Scientist: The target is a bacterial polyketide cyclase/dehydrase, possibly a single domain of it, with this sequence: MATVAVETIVDLPAARVWEAIADVGAVHERLLPGRVVAAEIDGGFRTLTMPNGARIRELLIAIDHELRRFAYAVVEGQGLPLTYHQAAFQVFEVEDQARIVWTTDLLPDALAGAVRARVERGIVEMKAVLEAA

The starting design is a 75-residue minibinder: SPPLSPEAERNLAEFRAQLRRGGVPEDQIDELIEALRKSKGNAPFIHKAVSLFVKLARKYGLPAGKFYAALDAIN

Structure prediction before any mutation:
Amino acid sequence: MATVAVETIVDLPAARVWEAIADVGAVHERLLPGRVVAAEIDGGFRTLTMPNGARIRELLIAIDHELRRFAYAVVEGQGLPLTYHQAAFQVFEVEDQARIVWTTDLLPDALAGAVRARVERGIVEMKAVLEAA
Amino acid sequence: SPPLSPEAERNLAEFRAQLRRGGVPEDQIDELIEALRKSKGNAPFIHKAVSLFVKLARKYGLPAGKFYAALDAIN
């Protein structure tokens, strides 16, 4: 079993960054424009539609506004042969800025490198999107 | 530094053509393409490329697919 953790500083107040992350139905607009073209929420699940029409299905586990933590599990469509894929975003206040920590717990652990490469790029891209808004 | 793969060069050319069709000024196109070329394994240039593209896409109504295809082919 492996955990991948990446983090970044976003030059916005933590409340502003958390508001964007917690708005889970707007991920395709607020965090991942063009990476995701639609997000639909139904029955505790979020389904992401990718530009090529592929769909990713996520179980929404918890949105905790006091901890500023969003936990989810990818249950279908992630494009790697993962047998377990749970992740969380957590936002911390650092002076006038936000620190995002993105953790992913995965199986099999042989795929940790591939997951790290994806999330390392992803967190930089999300930082740029948030700061450009 | 090593040249980009033929796939990366095709994706950049398609993206550049899209920017021109969208009416983006050539100096802004050049700045964004340069940031993409420098982005391989380079977080500051990935950040710069995404930041520039998001602003241009909003201003000129650009779809994002070719931008991310180019970014992925480079990285």

Where does it sit?

Colleague: Its helix 3 lies against the target helix bearing Val124 and Ala132, while its helix 4 meets a target loop at Gly34 and Arg35. All structures and binding effects here come from computation rather than measurement.

Scientist: On binder helix 4, Tyr68 rests against the target's Gly34 and Arg35. What does Y68L do?

Colleague: Predicted binding is greatly reduced, so the starting design remains the incumbent, our best so far. The variant has no reliable placement on the target. Leucine may be unable to cover the loop as a broad aromatic ring does.

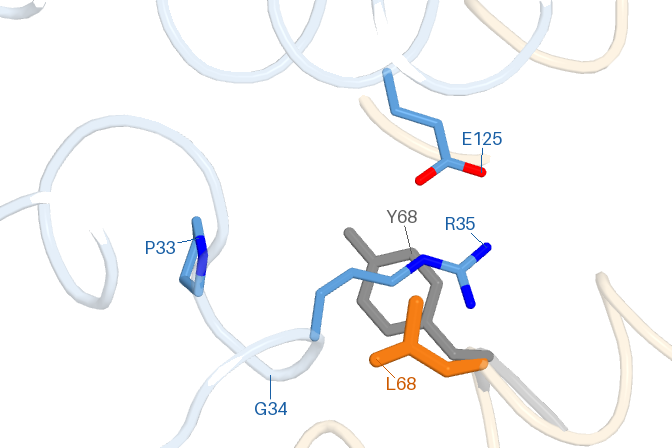
Y68L overlaid on the earlier pose, with the old side chain gray, the new one orange, and target residues Pro33, Gly34, Arg35 and Glu125 blue. The close-ups each come from a single predicted structure, whose polar contacts are dashed; the text goes by what most predictions agree on, which may be fewer bonds.

Scientist: A turn along, binder Asp72 forms a salt bridge with target Arg35. How does D72Y fare?

Colleague: It scores far below the incumbent and is dropped. Its position on the target is uncertain, probably because neutral tyrosine cannot supply the charge that pairs with arginine.

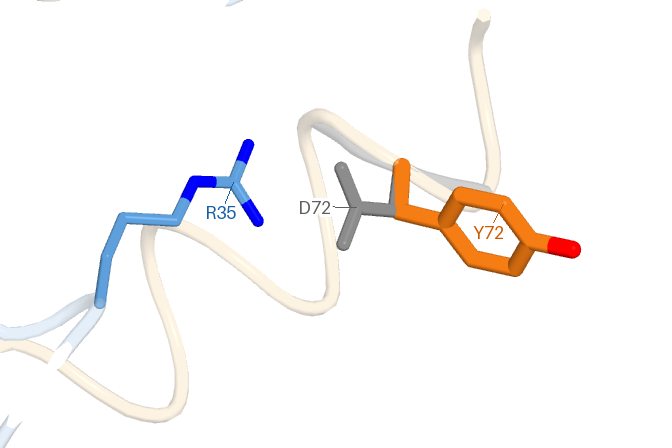
D72Y overlaid on the earlier pose beside target Arg35.

Scientist: Ala64, also on binder helix 4, touches target Gly34. What about A64M?

Colleague: The modelled interaction gets stronger, and this design becomes the incumbent. Met64 contacts target Pro33 as well as Gly34, suggesting that its longer, flexible side chain buries nonpolar surface beyond alanine's reach.

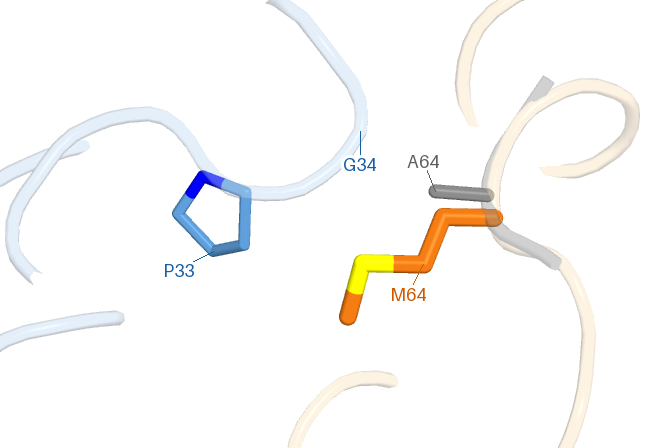
A64M beside target Pro33 and Gly34.

Scientist: Phe45 on binder helix 3 has no lasting contact with the target. Does F45Y matter?

Colleague: Predicted binding is essentially unchanged, and Phe45 stays. Tyrosine makes no lasting contact either, so its added hydroxyl presumably has little to contribute.

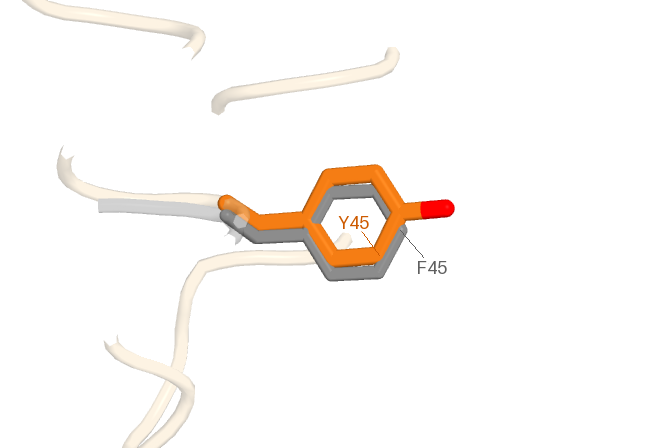
F45Y, with no target residue near enough to be drawn.

Scientist: Ala43, on the same helix, only grazes target Val124. What happens with A43L?

Colleague: That substitution is predicted to be advantageous and joins Met64 in the incumbent. Leu43 lies against target Glu120, Arg121 and Val124, and binder His47 also gains contact with Val124. Leucine probably fills space between the valine and the carbon stems of the charged residues.

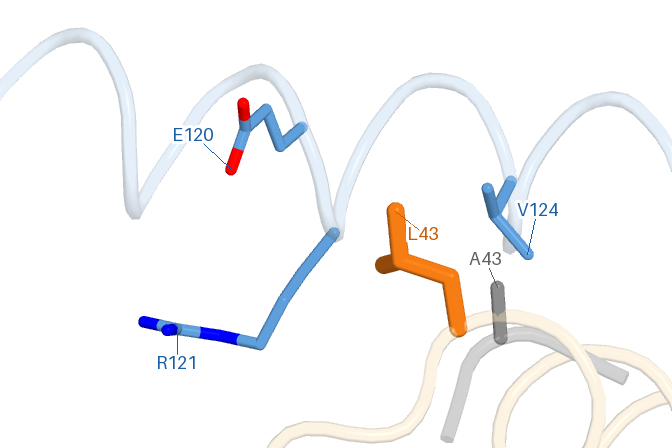
A43L beside target Glu120, Arg121 and Val124.

Scientist: Leu71 on binder helix 4 lightly brushes target Arg35 and Glu125. And L71Q?

Colleague: It is expected to be a much weaker binder, so Leu71 stays. Gln71 does form a hydrogen bond to Arg35, so the contacts don't explain the result. Perhaps leucine supports the binder's own packing, or the bond fails to repay the cost of taking a polar group out of water.

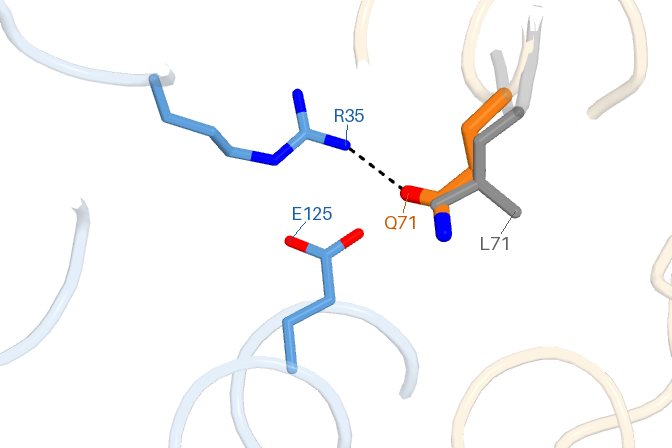
L71Q beside target Arg35 and Glu125.

Scientist: Val54 on binder helix 3 sits against target Ala132. How does V54A compare?

Colleague: The modelled interaction gets much weaker, and valine is retained. Ala54 hardly reaches Ala132, and binder Asn75 loses a contact with target Arg121. Shortening the side chain likely leaves a gap that loosens the wider fit.

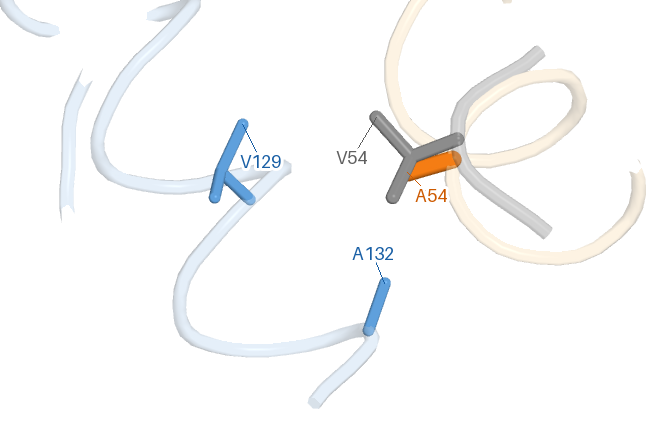
V54A beside target Val129 and Ala132.

Scientist: Further along helix 3, binder Arg58 hydrogen-bonds to the backbone of target Ala132. What comes of R58L?

Colleague: The design scores far below the incumbent and is set aside. Leu58 only skims Ala132, binder Leu43 loses target Val124, and binder His47 loses its hydrogen bond to target Glu131. Leucine's side chain cannot donate a hydrogen bond, which may leave this end of the helix untethered.

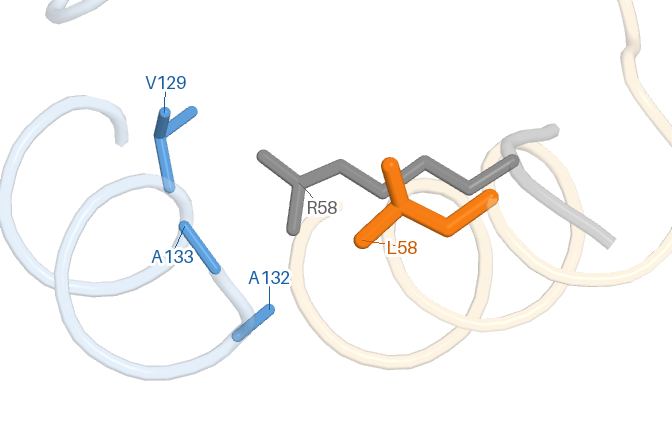
R58L beside target Val129, Ala132 and Ala133.

Scientist: Binder Leu43 contacts target Glu120, Arg121 and Val124. What is predicted for L43W?

Colleague: Predicted binding is sharply reduced, so leucine stays. Tryptophan touches the same residues, but binder His47, Val50 and Asn75 lose their respective contacts with target Val124, Glu125 and Arg121. The bulky ring may prop the surfaces apart, whereas leucine adds reach without crowding.

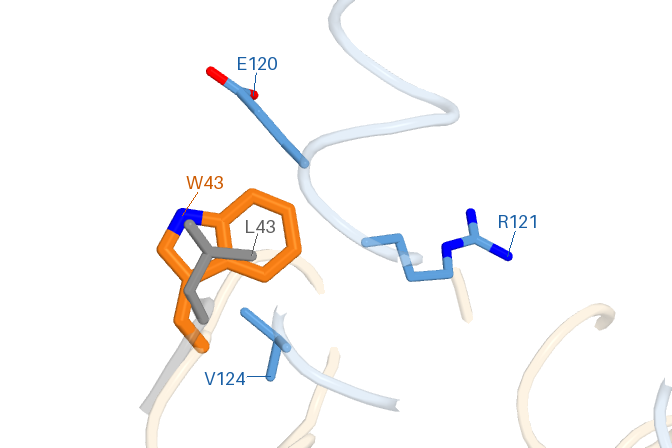
L43W beside target Glu120, Arg121 and Val124.

Scientist: Back at binder Arg58, with its bond to the target's Ala132 backbone, what does R58E do?

Colleague: It is predicted to be severely damaging and is not kept. No dependable bound arrangement emerges. Glutamate cannot donate to a backbone carbonyl, and its charge probably suits the partially negative end of the target helix poorly.

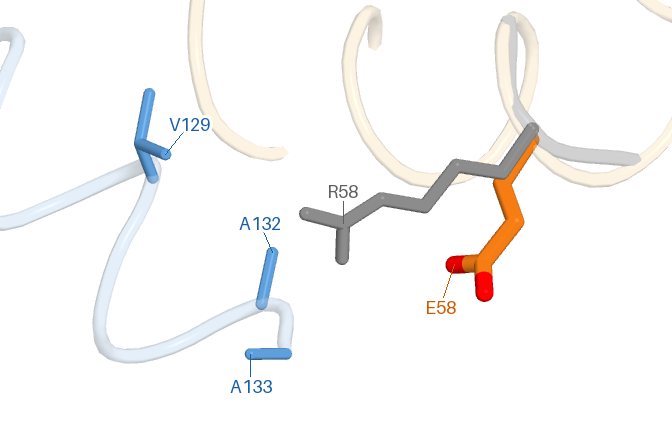
R58E overlaid on the earlier pose beside target Val129, Ala132 and Ala133.

Scientist: And Y68K, replacing the binder ring that lies on target Gly34 and Arg35?

Colleague: That scores far below the incumbent, which keeps Tyr68. The variant cannot be placed with confidence. Lysine may repel Arg35, but since neutral leucine also fares badly, losing tyrosine's ring is the likelier shared cause.

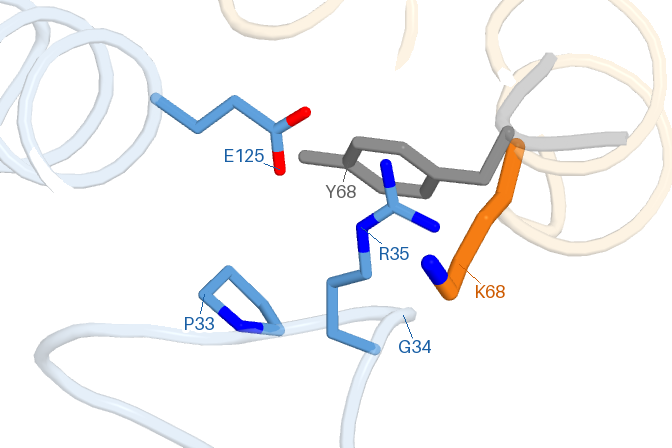
Y68K overlaid on the earlier pose beside target Pro33, Gly34, Arg35 and Glu125.

Scientist: D72L changes the binder's salt-bridge partner for target Arg35. How does it come out?

Colleague: A far weaker binder is expected, and Asp72 remains. There is no trustworthy placement from which to read contacts. Leucine and tyrosine differ in shape but both lack the negative charge, which points to the salt bridge as important.

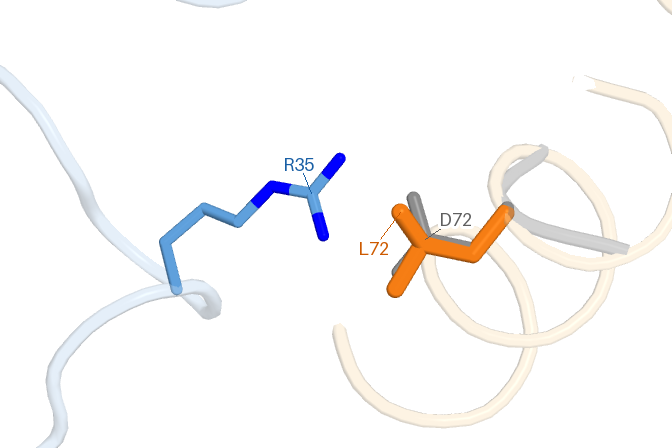
D72L overlaid on the earlier pose beside target Arg35.

Scientist: What if R58F puts a ring in place of the binder arginine bonded to target Ala132?

Colleague: The modelled interaction gets far weaker, so Arg58 stays. Phe58 lies against target Ala132 and Ala133, binder Val50 gains target Val124, and binder Val54 gains target Ala128 and Val129. However, binder Leu43 loses Val124, and binder His47 loses both Ala128 and its bond to target Glu131. Extra packing apparently cannot replace arginine's hydrogen bonding or positive charge, which leucine and glutamate also remove.

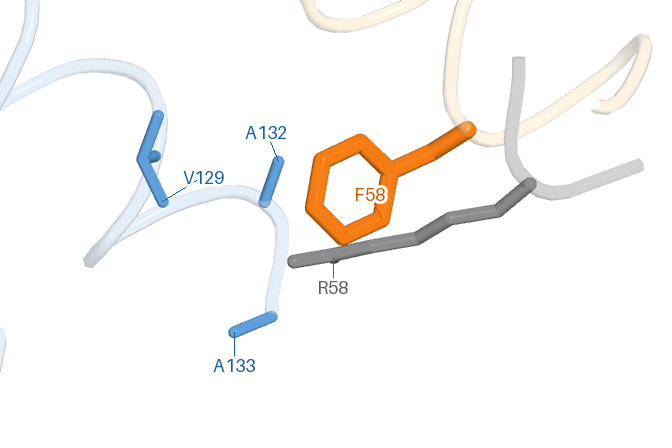
R58F beside target Val129, Ala132 and Ala133.

Scientist: Binder Met64 covers target Pro33 and Gly34. What about M64S?

Colleague: Predicted binding is reduced, and methionine is retained. Serine touches only Gly34, as alanine does, supporting the idea that methionine's advantage comes from reaching Pro33.

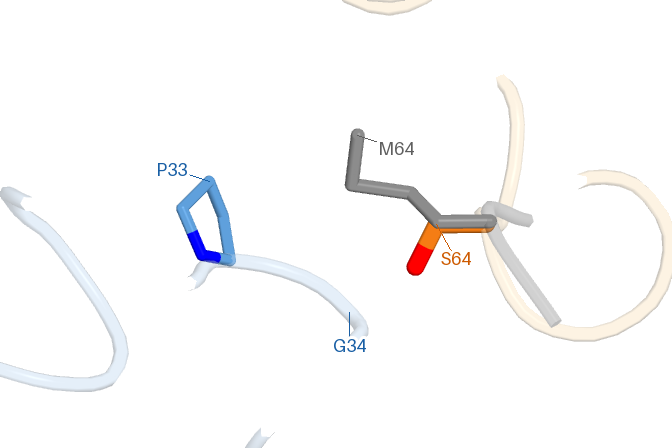
M64S beside target Pro33 and Gly34.

Scientist: His47 on binder helix 3 contacts target Val124, Lys127 and Ala128 and hydrogen-bonds to Glu131. How does H47Y fare?

Colleague: It scores above the incumbent and replaces it. Tyr47 keeps Lys127, Ala128 and the Glu131 bond but gives up Val124, while binder Asn75 loses target Arg121. The contacts alone don't explain the gain. The hydroxyl may offer better bonding geometry, or the larger ring a closer fit along the lysine.

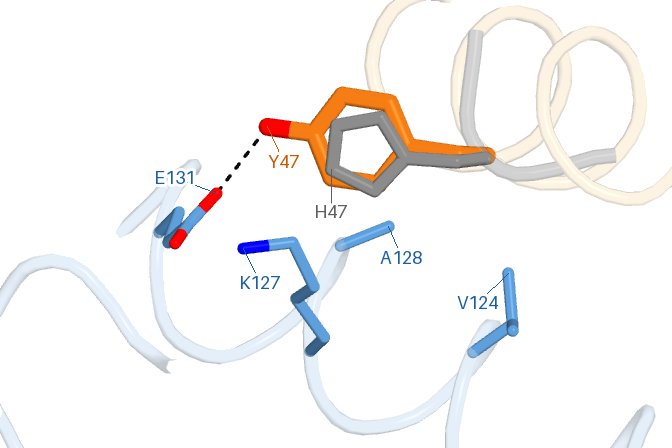
H47Y beside target Val124, Lys127, Ala128 and Glu131.

Scientist: Pro63, in the binder loop before helix 4, makes no persistent target contact. What does P63S do?

Colleague: It is predicted to be damaging, so proline stays. Serine doesn't engage the target either, leaving no explanation in the contacts. Proline's rigidity might help position helix 4.

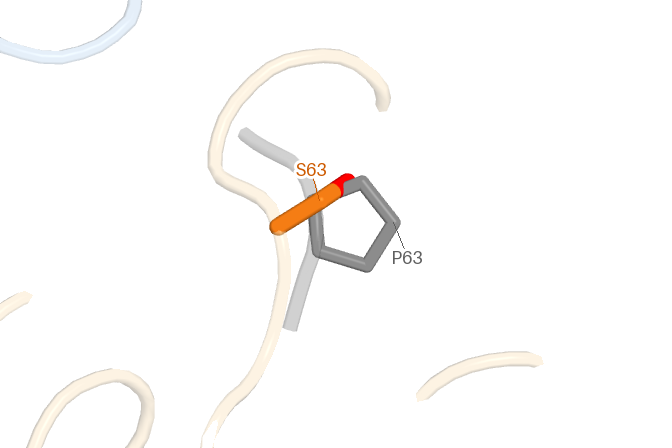
P63S, with no target residue near enough to be drawn.

Scientist: In the incumbent, Ile46 on helix 3 nestles against target Arg121 and Val124. What happens with I46D?

Colleague: Predicted binding is greatly reduced, and Ile46 is kept. Asp46 has no stable target contact, and the binder shifts. Its Phe45, Val50 and Val54 pick up target Arg121, Val124 and Ala128, respectively, while its Leu43, Val50 and Val54 lose Val124, Ala128 and Ala132. Burying a charge beside valine is probably too costly, even with an arginine nearby.

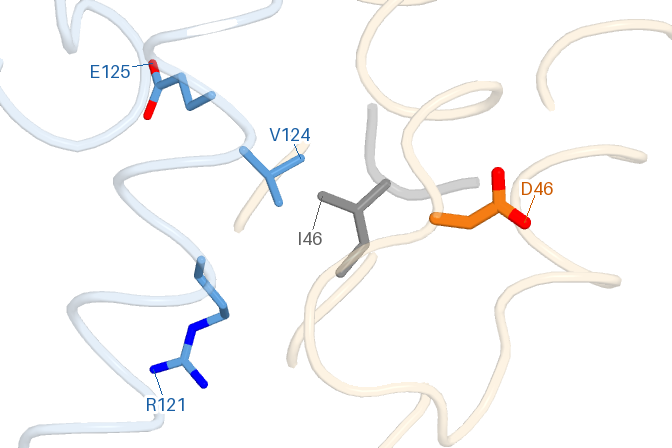
I46D beside target Arg121, Val124 and Glu125.

Scientist: Which design is best overall?

Colleague: The one carrying A43L, H47Y and A64M. It scores far above the start, and its interface is predicted with confidence. Its sequence is: SPPLSPEAERNLAEFRAQLRRGGVPEDQIDELIEALRKSKGNLPFIYKAVSLFVKLARKYGLPMGKFYAALDAIN

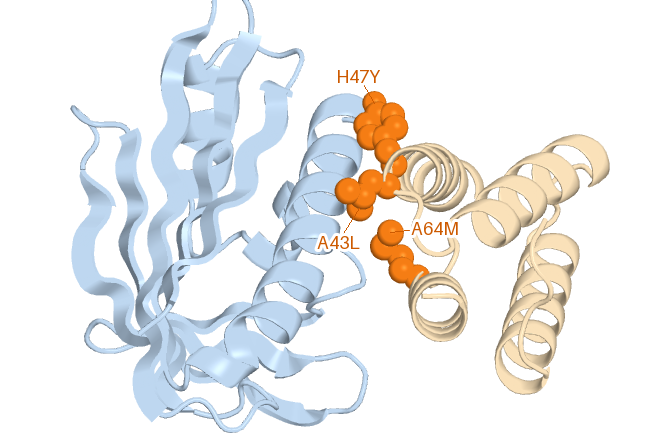
The whole final complex, with the target pale blue, the binder pale orange, and side chains that differ from the start as orange spheres.

Scientist: So what does this target want from a binder?

Colleague: Along the target helix, the predictions favor well-sized nonpolar side chains: binder Leu43 and Ile46 against Arg121 and Val124, Val50 against Ala128, and Val54, alongside the stem of Lys55, against Ala132. At binder position 47 they prefer tyrosine, which combines ring packing with a hydrogen bond to target Glu131.

At the target loop, they favor a long nonpolar side chain like binder Met64 over Pro33 and Gly34, the aromatic Tyr68 over Gly34 and Arg35, and the acidic Asp72, which in the final design pairs with both target Arg35 and Arg121.

They also favor keeping binder Arg58, Pro63 and Leu71, although none is among the final design's main contacts. Avoid shrinking positions 54 or 64, overfilling 43, putting an acid at 46, or removing the ring at 68 or the charge at 72. A new contact alone does not ensure better predicted binding, because the replaced residue may be contributing more.